# Shaping a minibinder against a response regulator receiver domain

The surface covered by this binder was a patchwork of helices and loops, with exposed aromatic and aliphatic side chains bordered by arginines. It belonged to a response regulator receiver domain-containing protein from Rhodobacterales, which the 79-residue minibinder met with its first and fourth helices. All structures and binding outcomes here were computed, and none was measured.

Target: MALILLLEDEFDQAVLFQEYLSREGHETRICTGAREAMQYLAATPHDLVITDIFVRDRGAVVPDGGLRLIGSIRRAWKPEGCATPANVPILAVSGAFDGPSKEYFLEQAQAIGADLALPKPVEPEALHEALEKLLSA

Starting binder: GEEEVIAFLKALLLDIIEDYQGNEEFIKKVSELYEEIVADPSDENVEKAKKYLKENSQYADYLNRFVDAAAYLVKLKNQ

Predicted complex (target, then binder):
Amino acid sequence: MALILLLEDEFDQAVLFQEYLSREGHETRICTGAREAMQYLAATPHDLVITDIFVRDRGAVVPDGGLRLIGSIRRAWKPEGCATPANVPILAVSGAFDGPSKEYFLEQAQAIGADLALPKPVEPEALHEALEKLLSA
Amino acid sequence: GEEEVIAFLKALLLDIIEDYQGNEEFIKKVSELYEEIVADPSDENVEKAKKYLKENSQYADYLNRFVDAAAYLVKLKNQ
């Protein structure tokens, strides 16, 4: 059983992720922003982070999404007294990974520290494969 | 799109602010570059950021990503 932090601001998608992860025997902590996610990661050991790259507030993309979270964990993260290690596995997800700028955002997600990236909608088989890779390491 | 690139630029700026607390000059300059680029995504404003990067290579890790994102924003605007 792994404890997984999920940054996903769309409720229906968060519930779908949580249901898939529960069927695989994992517990999920759902967050809607990077600041909230960092608080949970500091307080409790997590085995995996799944994060949407972008979060919206009232329809507008705000800088409280996964690019902010990944960067904070990998570079700005202060692990002194933090329960989750700075090298925690990270799966990035986004509709931007299947859009007109997909190559750019895939490159940026990897460059700032995501271990894997999947386009939304995330298919169950792709999620299963990602979990096997990230949790077995 | 342009909205996502602007959010990425802001995320980089916030990371810089956290990592370089106490370096008020650096933070002020990058914040000014950010605001200029977002207000007017143009080759001129990207070149300001590139010159700053060349003059301050000790910050290259963050400034390279910032400049790259700013240049990409101009590219998207011109499409």

Each variant was built on the incumbent, the best design so far, and compared with it. Residues belong to the binder unless marked as the target's.

## Variant 1: positions 3 and 68

Tryptophan in place of Glu3 and methionine in place of Asp68 were predicted to weaken binding. Glu3 had formed a salt bridge with target Arg56 and a hydrogen bond to target Val61's backbone, while Asp68 only grazed the surface. Losing the acid at position 3 may have mattered, but no reliable complex emerged.

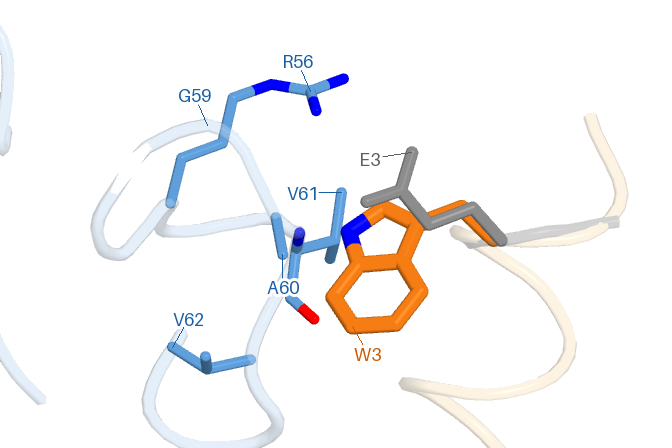
Tryptophan in place of Glu3, overlaid on the earlier pose near target Arg56 and Val61, with the old side chain gray, the new orange and target residues blue. In every panel, a dashed line is a polar contact in that particular model; a bond that most other predictions lack is treated as absent in the text.

## Variant 2: positions 7 and 72

With serine in place of Ala7 and tryptophan in place of Tyr72, predicted affinity decreased. Ala7 had rested on target Val61, and Tyr72 on target Ser101 and Tyr104. Serine's polarity or tryptophan's bulk could have been unwelcome, though the binding arrangement was uncertain.

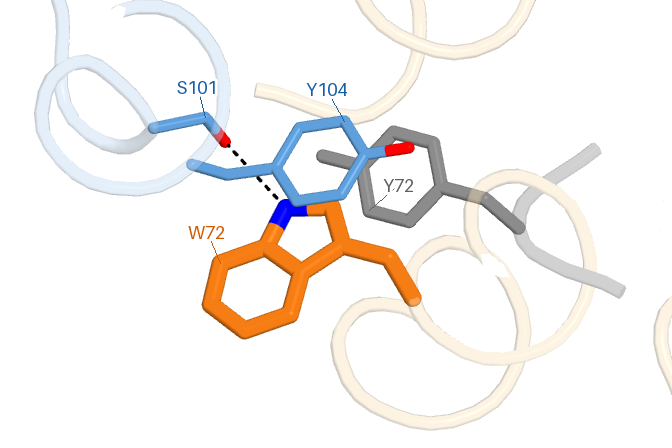
Tryptophan in place of Tyr72, beside target Ser101 and Tyr104.

## Variant 3: positions 5 and 8

Isoleucine in place of Val5 and leucine in place of Phe8 were predicted to be neutral. Both reached target Tyr104, and Leu8 kept the ring's contacts with target Leu67 and Gln108, suggesting some tolerance for different hydrophobic shapes. Glu18 lost its salt bridge to target Arg35. The starting design stayed.

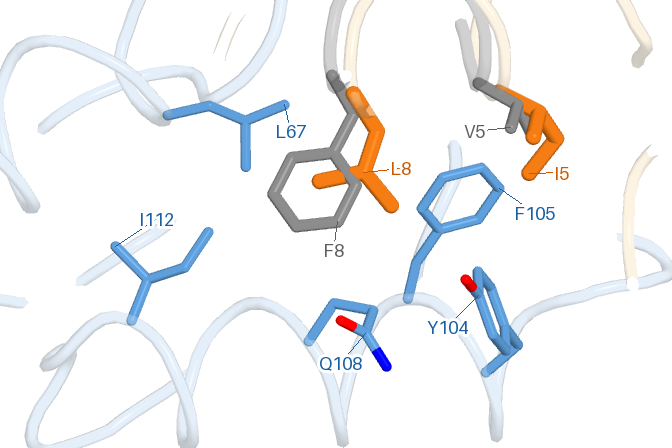
Leucine in place of Phe8 and isoleucine in place of Val5, near target Leu67, Tyr104 and Phe105.

## Variant 4: positions 3 and 72

Lysine in place of Glu3 and proline in place of Tyr72 were predicted to be deleterious. No dependable pose was found. Lysine would bring positive charge toward target Arg56, while proline would remove a contacting ring and could distort the fourth helix.

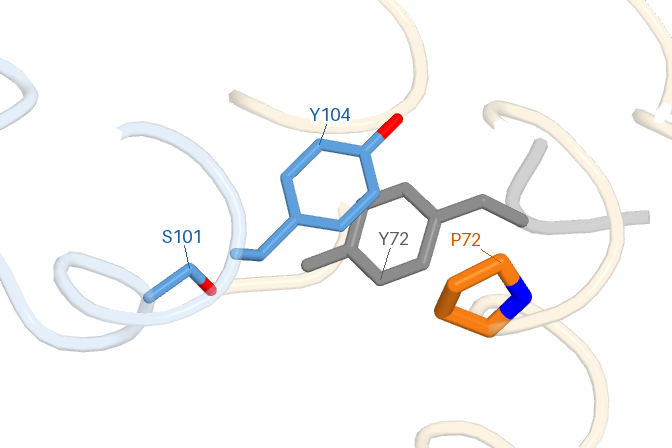
Proline in place of Tyr72, beside target Ser101 and Tyr104.

## Variant 5: positions 7 and 8

Leucine in place of Ala7 and tyrosine in place of Phe8 were predicted to be tolerated, without gain. Leu7 reached target Phe54, while Tyr8 added packing on target Phe54, Tyr104 and Phe105 and hydrogen-bonded to target Gln108. Glu18's lost salt bridge with target Arg68 may have offset these additions. Neither replacement was kept.

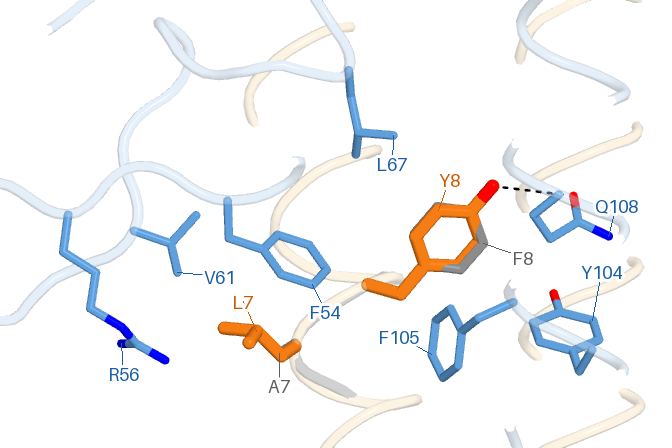
Tyrosine in place of Phe8 and leucine in place of Ala7, with the old binder overlaid on the new pose near target Phe54, Val61 and Gln108.

## Variant 6: positions 8 and 65

The variant with arginine in place of Phe8 and valine in place of Arg65 was predicted to bind worse. Valine removed a positive charge near target Arg75, but arginine introduced one where a ring had met target Leu67. That seemed a poor trade, although no trustworthy structure was available to check.

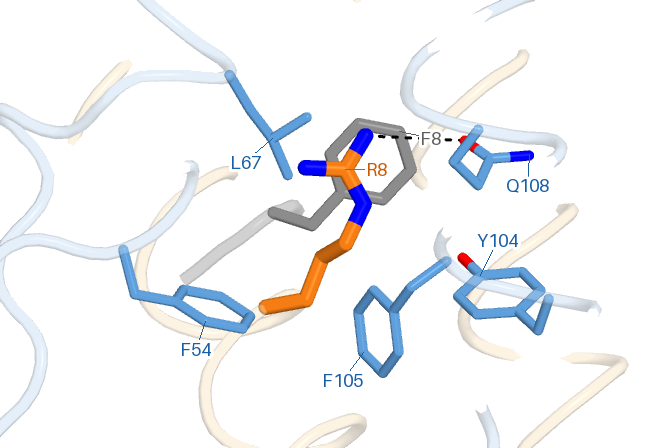
Arginine in place of Phe8, among target Leu67, Tyr104 and Phe105.

## Variant 7: positions 11 and 18

With valine in place of Ala11 and aspartate in place of Glu18, predicted affinity increased greatly. Valine kept alanine's contact with target Arg68 and added target Pro63, plausibly filling spare room. The shorter acid still paired with target Arg68 but no longer with target Arg35. Their separate contributions were unresolved, and both entered the new incumbent.

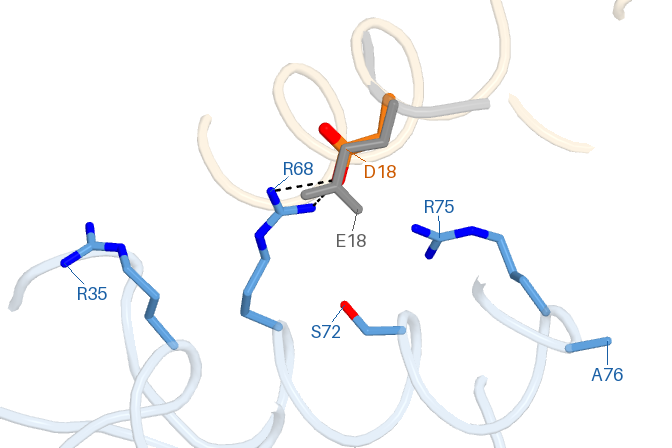
Aspartate in place of Glu18, near target Arg35, Arg68 and Arg75.

## Variant 8: positions 72 and 76

Alanine in place of Tyr72 and asparagine in place of Leu76 were predicted to be severely damaging. The complex could not be modelled confidently. Leu76 had only brushed target Ser101, so the likelier cost was removing the ring that lay against target Ser101 and Tyr104.

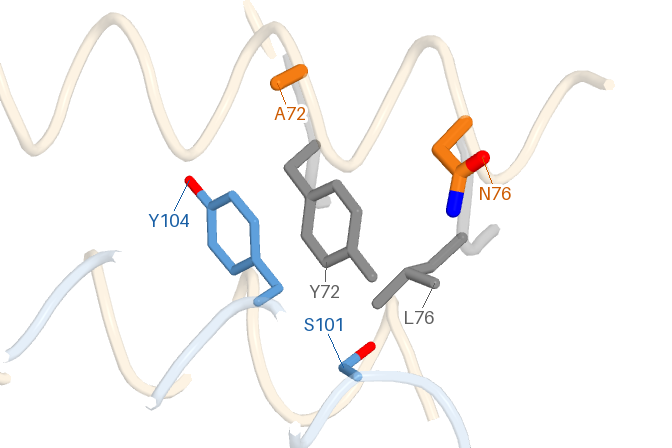
Alanine in place of Tyr72 and asparagine in place of Leu76, near target Ser101 and Tyr104.

## Variant 9: positions 3, 14 and 62

Aspartate in place of Glu3, alanine in place of Leu14 and lysine in place of Tyr62 gave much weaker predicted binding. The binder shifted, and although Ala14 still touched target Pro63, neither Asp3 nor Glu4 paired with target Arg56. Lys62 also exchanged a hydrogen bond and packing on target Arg75 for likely repulsion.

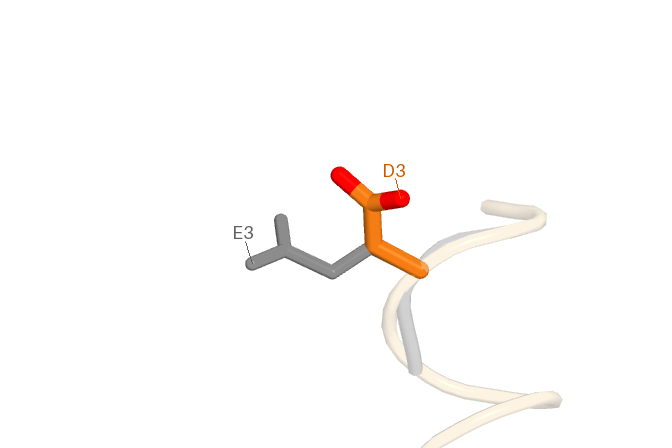
Aspartate in place of Glu3, with the old binder overlaid on the new pose and no target residue near enough to draw.

## Variant 10: positions 8, 14 and 65

With arginine in place of Phe8, methionine in place of Leu14 and aspartate in place of Arg65, predicted affinity fell sharply. Arg8 hydrogen-bonded to target Gln108, Met14 reached target Arg68, and Asp65 paired with target Arg75. These gains apparently could not repay the packing lost on target Tyr104 by position 8 and on target Ile112 by position 65.

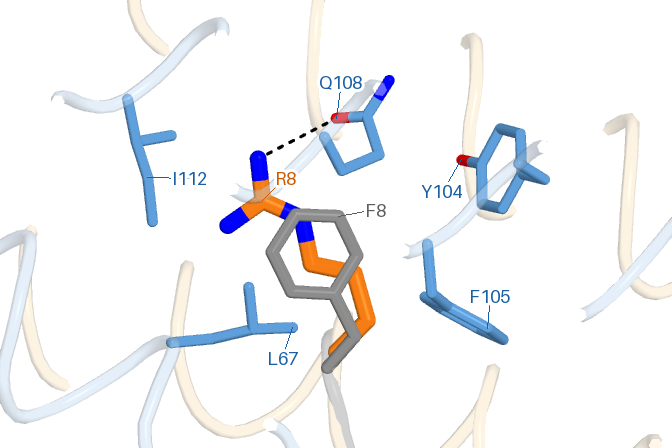
Arginine in place of Phe8, near target Leu67, Tyr104 and Gln108.

## Variant 11: positions 15, 62 and 65

Glutamate in place of each of Asp15, Tyr62 and Arg65 was predicted to be highly deleterious. Asp15 had bridged target Arg68 and Arg75, Tyr62 had leaned on target Arg75, and Arg65 on target Ile112. No convincing pose remained, hinting that extra negative charge could not substitute for fit.

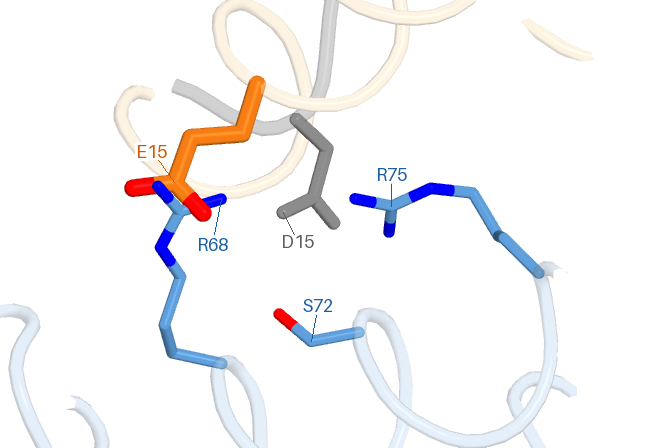
Glutamate in place of Asp15, overlaid on the earlier pose near target Arg68 and Arg75.

## Variant 12: positions 8 and 72

Tyrosine in place of Phe8 and phenylalanine in place of Tyr72 were predicted to be beneficial. Tyr8 added packing on target Phe105 and a hydrogen bond to target Gln108. Phe72 surrendered the hydrogen bond to target Ser101 but gained contact with target Pro100. Both were carried forward, though Tyr8's neutral showing in variant 5 suggested that its value depended on context, or that Phe72 supplied the gain.

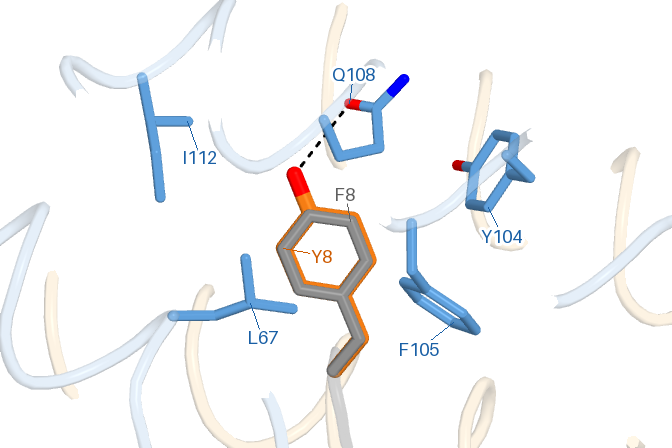
Tyrosine in place of Phe8, near target Tyr104, Phe105 and Gln108.

## Variant 13: positions 7, 37 and 65

The variant with valine in place of Ala7, leucine in place of Ile37 and leucine in place of Arg65 was predicted to bind more tightly. Val7 extended beyond target Val61 to target Phe54, Val62 and Pro63. Leu65 kept contact with target Ile112 without a charge, while position 37 remained off the interface. Better hydrophobic fit perhaps outweighed Glu3's lost salt bridge with target Arg56, and all three joined the incumbent.

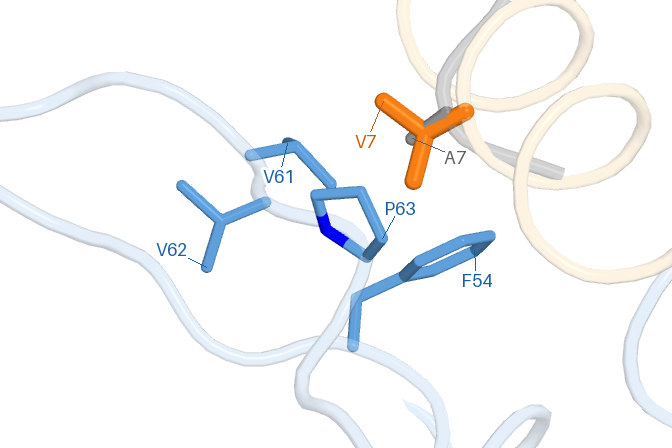
Valine in place of Ala7, among target Phe54, Val61, Val62 and Pro63.

## Variant 14: positions 18, 65 and 72

Glutamate in place of Asp18, proline in place of Leu65 and tyrosine in place of Phe72 were predicted to bind far worse. Glu18 still paired with target Arg68, and Tyr72 traded packing on target Pro100 for hydrogen bonds to target Ser101. Proline, which lost target Ile112 and tends to disrupt helices, was the most obvious suspect.

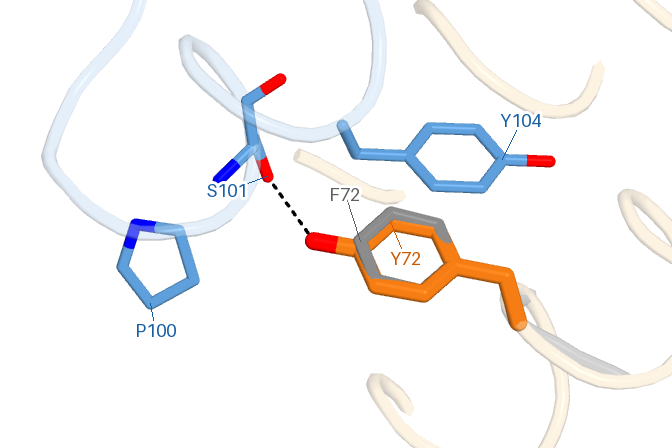
Tyrosine in place of Phe72, beside target Pro100, Ser101 and Tyr104.

## Variant 15: positions 8, 18 and 65

With phenylalanine in place of Tyr8, serine in place of Asp18 and methionine in place of Leu65, predicted affinity decreased. Phe8 reached target Ile112 but lost the hydrogen bond to target Gln108. Ser18 offered target Arg68 only a hydrogen bond instead of a salt bridge, and Met65 merely skimmed target Ile112. Any of these could have contributed.

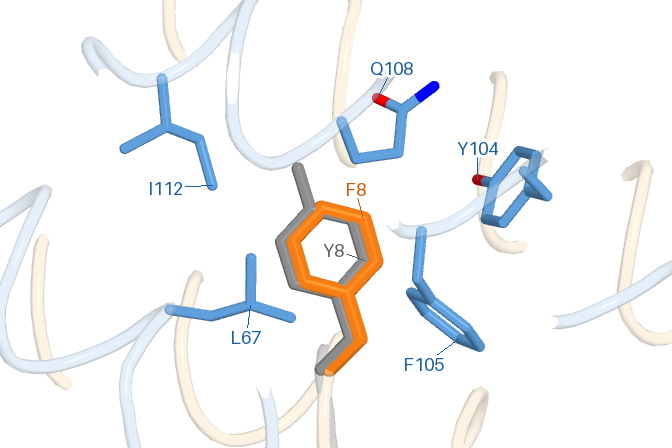
Phenylalanine in place of Tyr8, near target Leu67, Gln108 and Ile112.

## Variant 16: positions 7 and 11

Alanine in place of Val7 and isoleucine in place of Val11 were predicted to be strongly damaging. Ala7 retained only target Val61, probably leaving a gap. Ile11 touched the same target residues as valine (Pro63, Leu67 and Arg68), so its contacts revealed no cost of the extra bulk.

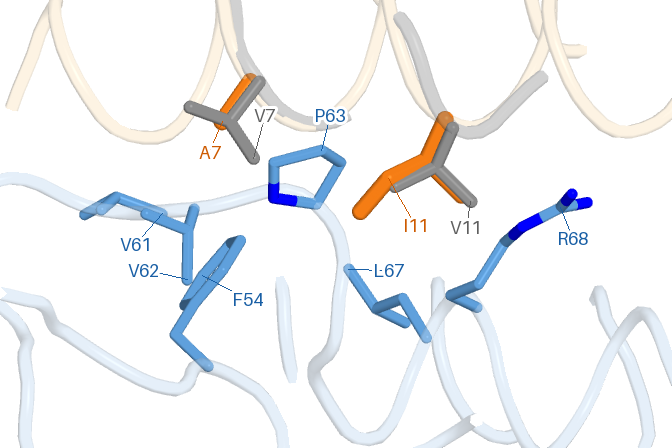
Isoleucine in place of Val11 and alanine in place of Val7, near target Val61, Pro63 and Arg68.

## Variant 17: positions 27 and 65

Alanine in place of Ile27 and isoleucine in place of Leu65 made predicted binding much weaker. Ile65 only grazed target Ile112, and Asp68 lost its hydrogen bond to target Tyr104. Position 27 had no stable target contact either way, so any effect there presumably came through the binder's own fold.

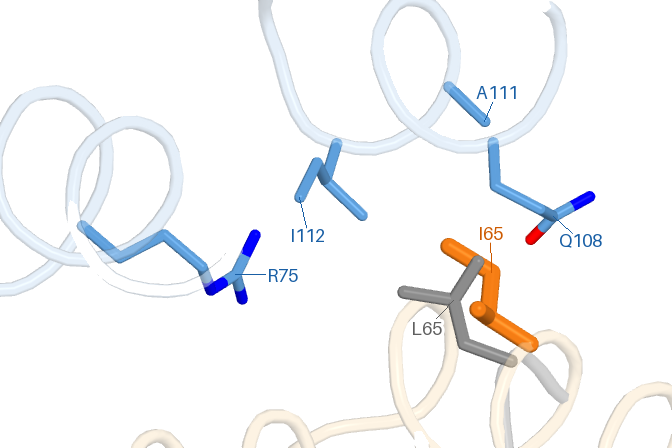
Isoleucine in place of Leu65, near target Gln108, Ala111 and Ile112.

## What this target wanted

Variant 13 was the best design overall, with a confidently modelled interface, and was predicted to bind far better than the start.

Final binder: GEEEVIVYLKVLLLDIIDDYQGNEEFIKKVSELYEELVADPSDENVEKAKKYLKENSQYADYLNLFVDAAAFLVKLKNQ

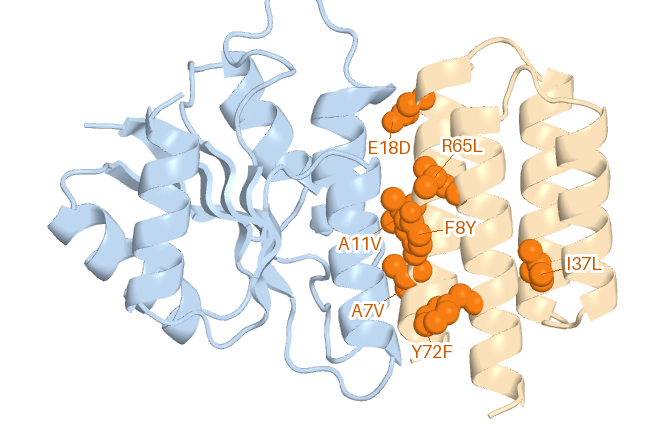
The final complex, with the target pale blue, the binder pale orange and side chains that differ from the start as orange spheres.

Because replacements came in groups, these preferences remained inferences. On the first helix, the predictions favored compact hydrophobic valines at positions 7 and 11, around target Pro63, and tyrosine at 8, packed among target Leu67, Tyr104 and Phe105 and hydrogen-bonded to target Gln108. Acids framed this core: Glu3 at target Val61's backbone, Glu4 at target Arg56, and Asp15 and Asp18 at target Arg68.

On the fourth helix, they favored Tyr62 against target Arg75, leucine at 65 against target Ile112, and phenylalanine at 72 across target Pro100, Ser101 and Tyr104.

The predictions argued against arginine at 8, lysine near the target's arginines, proline in the fourth helix, shrinking positions 7 or 72, and trading hydrophobic packing for extra charge.